# Reading a minibinder's interface with an HDOD protein

The target is an HDOD domain-containing protein from Limnobacter. Its binding site is a largely helical surface bordered by a loop, which a 91-residue minibinder faces with its beta strands.

Target sequence: MSNKLEAILQTASLMPAIPRAVQEVLKLLQKDETTVDELADAVSLDPVIAAKVLRMANSAFFGRSKQVDKIEDAAYLIGIDSIRTMVLASGMMGSIDNTKNFDLNRFWRLSLLSAYIARDLAKFYGHDGNKAYTAALIHGLGVLAIHKAVPEVAAEIDSTCADNCAYDRADAENKALGFDHAEVSAAIASFWNLPEQIGESIRHYPHPSLQNKPEDMAGLIHVSVALAIDISDNIPYEKWYSTLDAAVHDLLDPTLSRLPELQPRFDKAKQFVDMMVNTH

Starting binder sequence: MTKEELREIVRNAVDYALENGKSVEEVVVFDIKKDGNLYLFVDADEKTLFIAFQYGGKSSSGFLDLKNSTEEELDEFIDEQYDKMIELVEQ

On the target, the helical part of the site offers nonpolar P47, V48, A50, A51 and L54, along with charged K52 and R55 and polar N58. The loop contributes R64, Q67, V68 and D69. All structures and binding effects described here come from computational prediction, and none from an experiment. Each candidate carries one mutation and is compared with the best design so far, initially the starting binder.

## F50Y

What happens if binder F50, on the third strand, gains a hydroxyl group? F50Y is disfavored by the calculation. The phenylalanine rests against target L54 and R55, whereas the tyrosine candidate cannot be placed reliably on the target. A hydroxyl needs both room and a hydrogen-bond partner, and it may lack one or the other here.

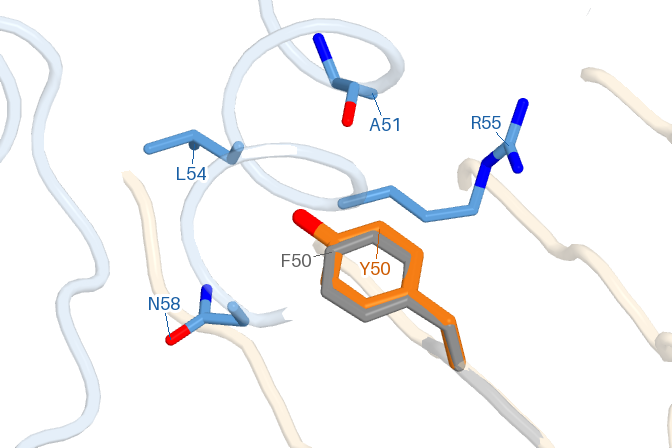
F50Y overlaid on the earlier design's pose, with the old side chain in gray, the new one in orange and target A51, L54, R55 and N58 in blue. The close-ups each come from a single predicted structure, whose polar contacts are dashed; only those that persist from model to model count as bonds in the text.

## Y39W

Can tryptophan stand in for tyrosine on the binder's second strand? The predicted effect of Y39W is negative. Binder Y39 lies against target A51 and K52 and hydrogen-bonds to R55. With tryptophan, no dependable binding arrangement emerges, perhaps because the ring system is bulkier and lacks the hydroxyl.

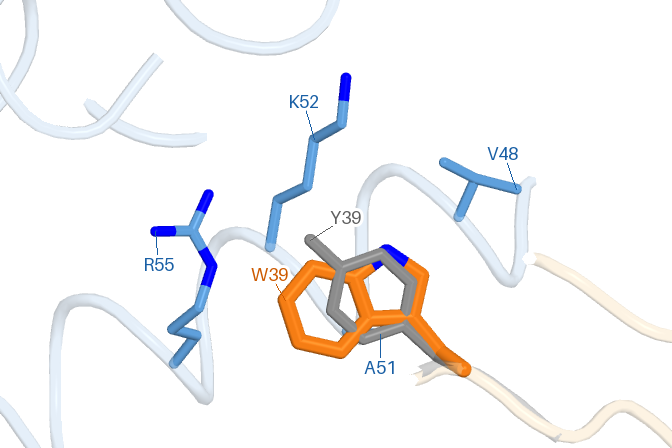
Y39W superimposed on the earlier pose, beside target V48, A51, K52 and R55.

## F63Y

How does an added hydroxyl fare at binder F63, on the fourth strand? F63Y leaves predicted affinity about the same. The phenylalanine leans on target R64, while the tyrosine only grazes N58 and Q67. That this exchange matters so little suggests the R64 contact is dispensable. The starting binder remains the best design so far.

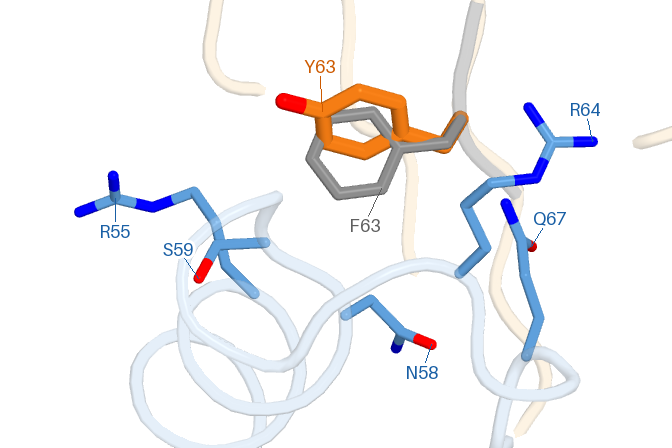
F63Y with target R55, N58, S59, R64 and Q67.

## Y39E

With target K52 and R55 nearby, what does a negative charge at binder position 39 do? Y39E is expected to reduce affinity. Glutamate could in principle pair with either residue, but the modelled complex becomes uncertain. Charge alone apparently cannot replace the tyrosine's combination of ring packing and hydrogen bonding.

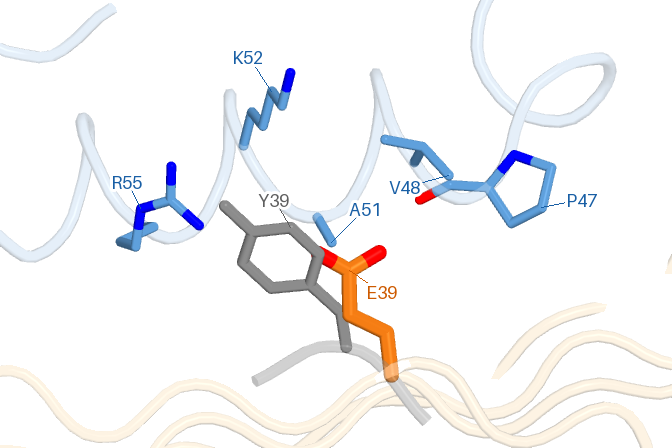
Y39E among target P47, V48, A51, K52 and R55.

## V27I

Does an extra carbon matter at binder V27, on the first strand? The calculation is essentially indifferent to V27I. Valine and isoleucine both meet target V48, and either branched, nonpolar side chain seems adequate for that contact. Valine stays.

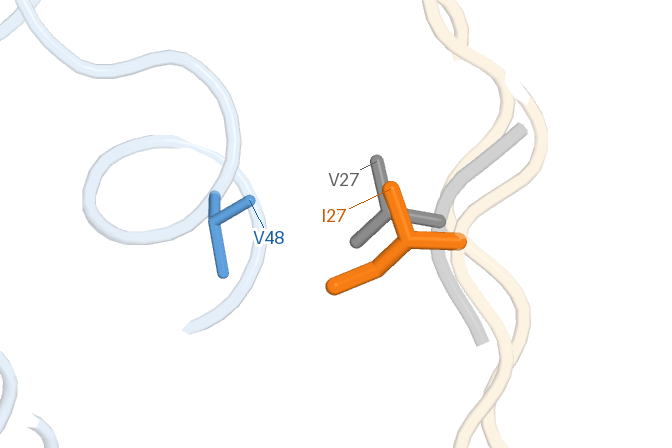
V27I next to target V48.

## F50N

What if binder F50 becomes a small polar amide? The calculation disfavors F50N and leaves the binder's placement unresolved. Asparagine probably cannot cover target L54 and the hydrocarbon stretch of R55 as a phenyl ring does.

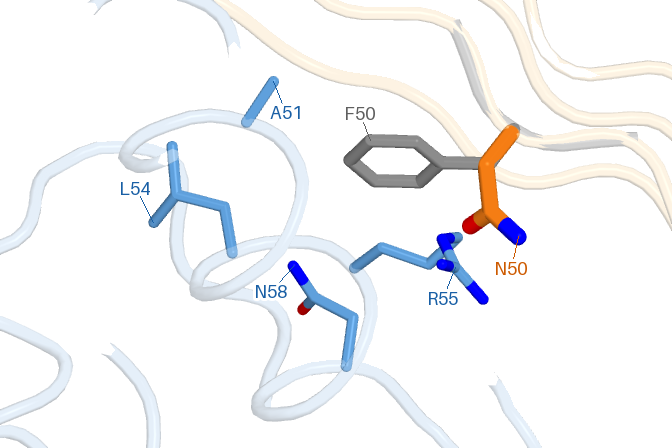
F50N laid over the earlier pose, with target A51, L54, R55 and N58.

## F50W

And what of a larger aromatic group at the same position? For F50W, the predicted effect is negative. No trustworthy complex shows whether tryptophan keeps the contacts with target L54 and R55. Taken with the tyrosine result, this suggests that the ring's shape or polarity matters as well as its aromatic character.

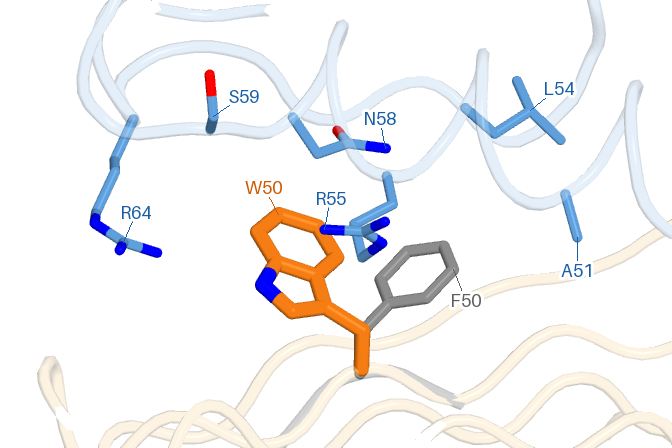
F50W mapped onto the earlier pose, near target A51, L54, R55, N58, S59 and R64.

## Y39D

Does aspartate behave differently from glutamate at binder position 39? Y39D is also expected to reduce affinity, and again the docking is uncertain. The shorter acid likely leaves bare the surface of target A51 and K52 that tyrosine covers. The starting binder is still the best design so far.

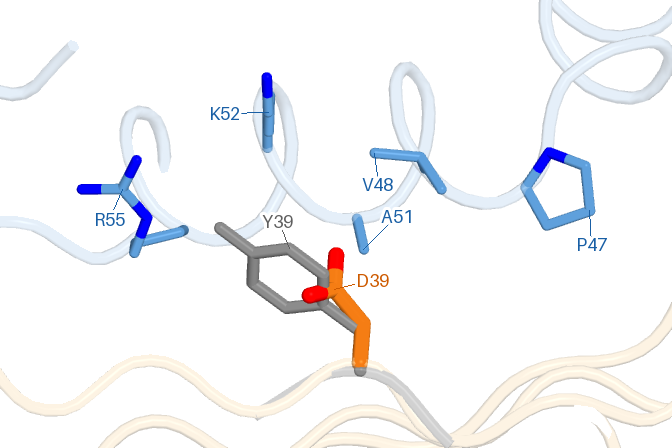
Y39D overlaid on the earlier pose, with target P47, V48, A51, K52 and R55.

## S61A

What follows from removing the hydroxyl of binder S61, on the fourth strand? S61A is strongly favored by the calculation. Serine hydrogen-bonds to the backbone of target V68, while alanine instead sits against D69. A polar group must shed water to enter an interface, and the serine's bond may not repay that cost, which a methyl group avoids. This candidate becomes the best design so far.

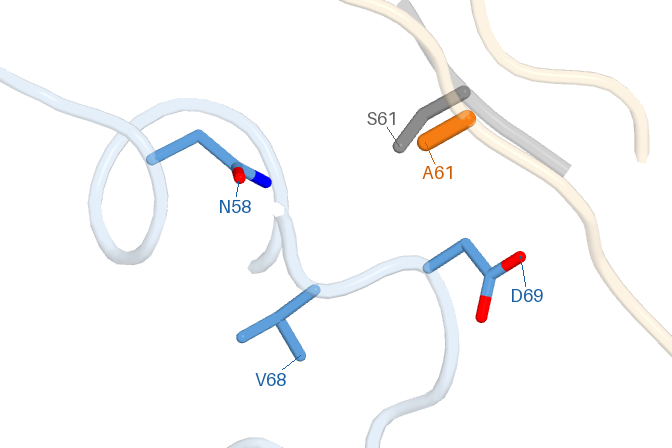
S61A beside target N58, V68 and D69.

## Q54L

With A61 in place, how does leucine compare with glutamine at binder position 54, on the third strand? The predicted effect of Q54L is positive. Both side chains touch target P47, but leucine is plausibly the better match for proline's nonpolar ring. Binder F50 also gains a contact with target N58, hinting at a small adjustment in fit. Q54L is carried forward, giving S61A+Q54L.

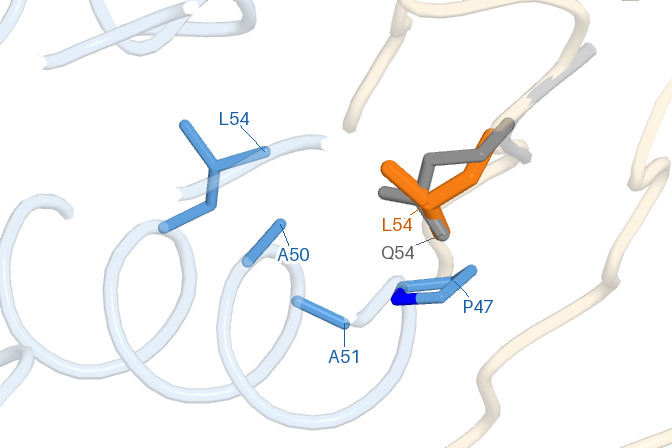
Binder mutation Q54L with target P47, A50, A51 and L54.

## A61L

What does a bigger nonpolar side chain do at binder position 61? A61L is expected to reduce affinity sharply. Leucine reaches target L54 and Q67 in addition to D69, yet binder D35 and N37 both lose target P47, and binder F50 loses N58. The added bulk may lever the sheet away from the target, so that local gains come at the expense of the wider fit. Alanine is retained.

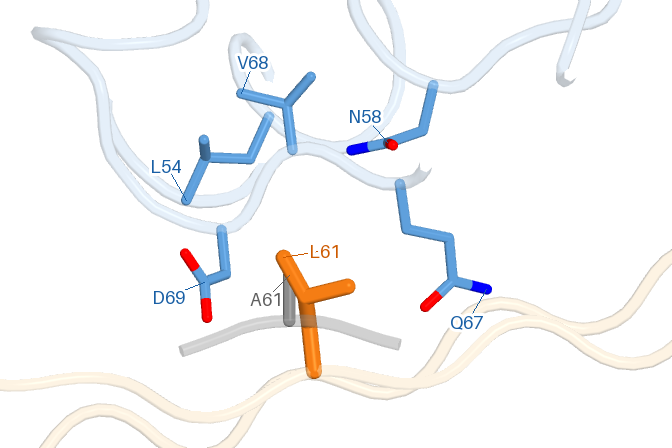
A61L among target L54, N58, Q67, V68 and D69.

## F41L

Can leucine take over from binder F41, on the second strand? The calculation strongly disfavors F41L. Leucine still touches target R55, and binder K84 gains a salt bridge with target D69, while binder D35 loses its contact with P47. These shifts do not clearly explain so large a drop. One possibility is that arginine's flat, charged end interacts better with an aromatic face than with an aliphatic chain.

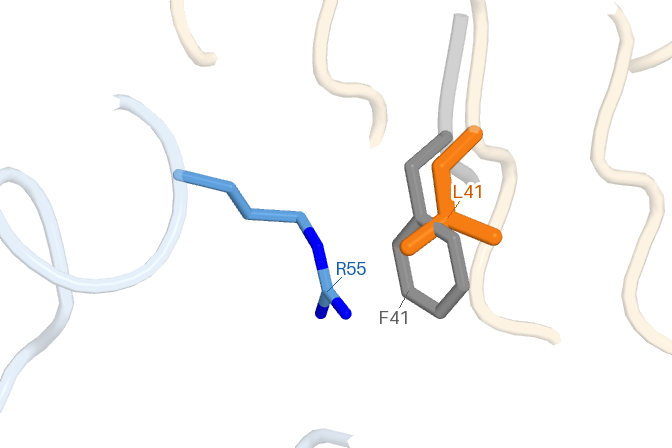
F41L next to target R55.

## F50T

How does threonine, a residue common in beta strands, fare at binder position 50? The predicted effect of F50T is strongly negative. Phenylalanine now spans target L54, R55 and N58, and with threonine the complex has no well-defined arrangement. A short, partly polar side chain probably cannot bridge that surface, however well it suits a strand.

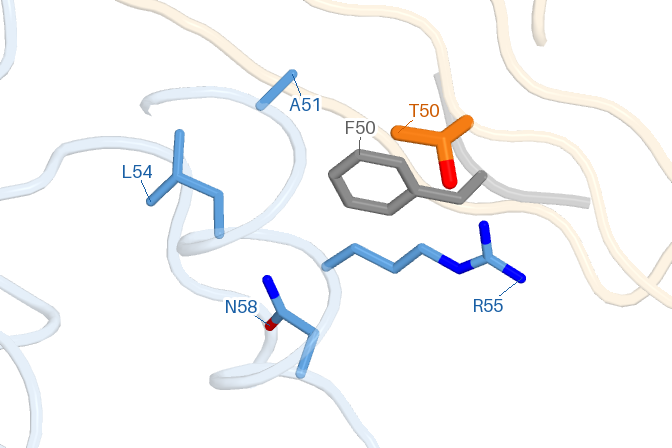
F50T with target A51, L54, R55 and N58.

## F63L

What happens when leucine replaces the ring at binder position 63? F63L is expected to enhance affinity. In the best design so far, F63 engages target Q67 through a backbone hydrogen bond, and L63 does the same, so the contacts do not explain the gain. Leucine may simply be easier to accommodate beside the target's loop. The best design so far becomes S61A+Q54L+F63L.

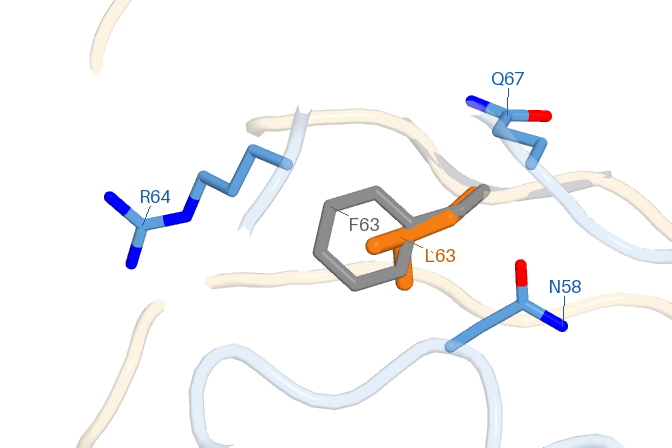
F63L near target N58, R64 and Q67.

## F41W

How does binder position 41 respond to a larger ring? F41W has a roughly neutral predicted effect. Tryptophan keeps the contact with target R55, and binder E25 gains a salt bridge to that arginine, with no clear net benefit. Set beside the leucine result, this supports a preference for an aromatic face here. Phenylalanine is kept.

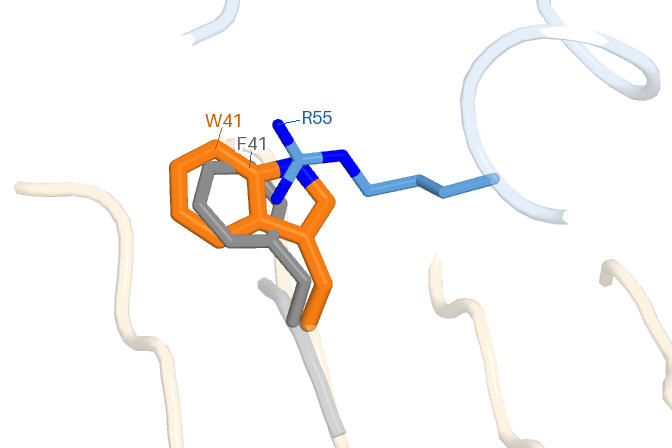
F41W beside target R55.

## F50L

Is a nonpolar side chain without a ring enough at binder position 50? F50L is heavily disfavored by the calculation. Whereas phenylalanine lies across target L54, R55 and N58, the leucine candidate has no reliable placement. Hydrophobicity alone seems insufficient without the phenyl ring's reach and flatness.

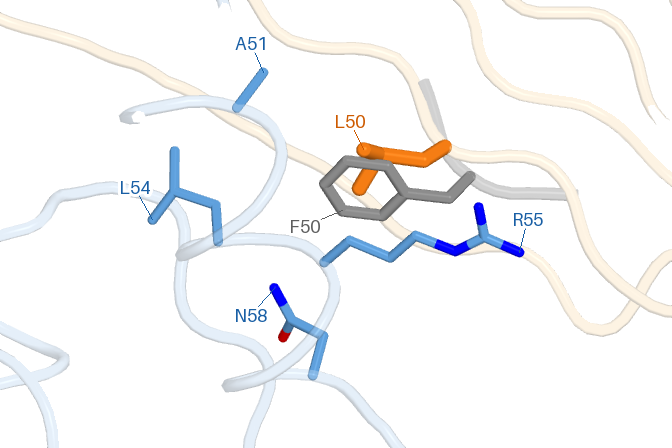
F50L among target A51, L54, R55 and N58.

## E73T

What does removing a charge from the binder's second helix do? E73T is expected to leave affinity about where it is. Neither glutamate nor threonine makes a consistent contact with the target. Binder A61 trades its packing against target D69 for a backbone hydrogen bond to the same residue, without evident consequence. The mutation is not carried forward.

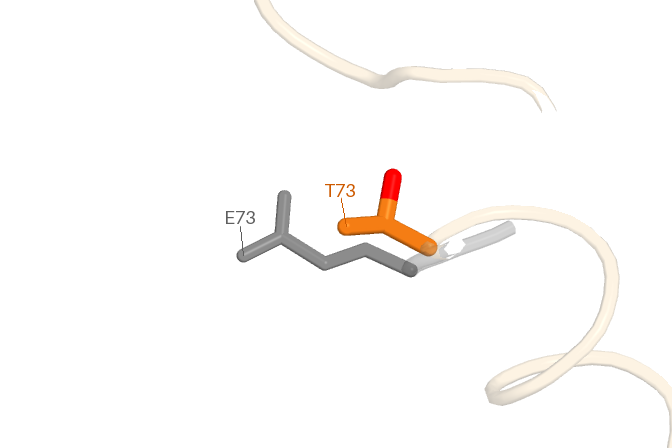
E73T, with no target residue close enough to be drawn.

## The resulting design

The best design overall is S61A+Q54L+F63L. The calculation strongly favors it over the starting binder and models its interface with confidence.

Final binder sequence: MTKEELREIVRNAVDYALENGKSVEEVVVFDIKKDGNLYLFVDADEKTLFIAFLYGGKSSAGLLDLKNSTEEELDEFIDEQYDKMIELVEQ

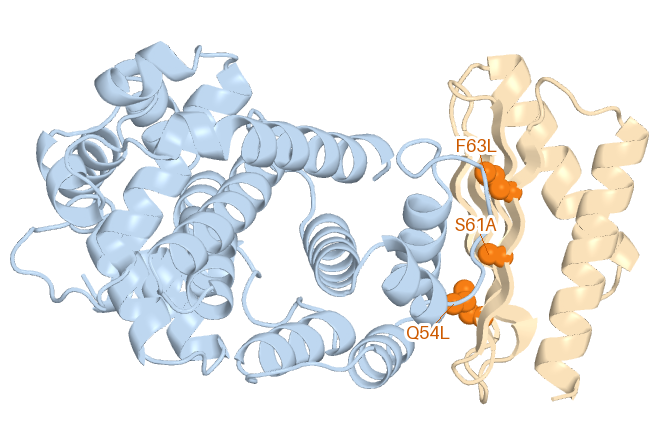
The whole final complex, with the target in pale blue, the binder in pale orange and the side chains that differ from the start as orange spheres.

## What this target wants from a binder

The predictions favor aromatic binder side chains gathered around target R55. Position 50 calls for phenylalanine, lying across target L54, R55 and N58, since every smaller, larger or more polar replacement tried is disfavored. Position 39 calls for tyrosine, which covers target A51 and K52 and both touches and hydrogen-bonds to R55. Position 41 accepts phenylalanine or tryptophan.

Around this center, the predictions favor aliphatic side chains of suitable size. Binder L54 covers target P47, A50 and A51, and either valine or isoleucine at binder position 27 meets V48. Beside the target's loop, alanine is preferred at binder position 61 and leucine at 63, where the link to Q67 is a backbone hydrogen bond. Binder D35 and N37 against target P47, and binder S59 bonded to the backbone of target D69, complete the modelled interface, although no candidate varies them.

The mutations to avoid, by these predictions, are replacing F50, putting an acid or tryptophan at binder position 39, exchanging the ring at 41 for leucine, and enlarging A61 to something as bulky as leucine.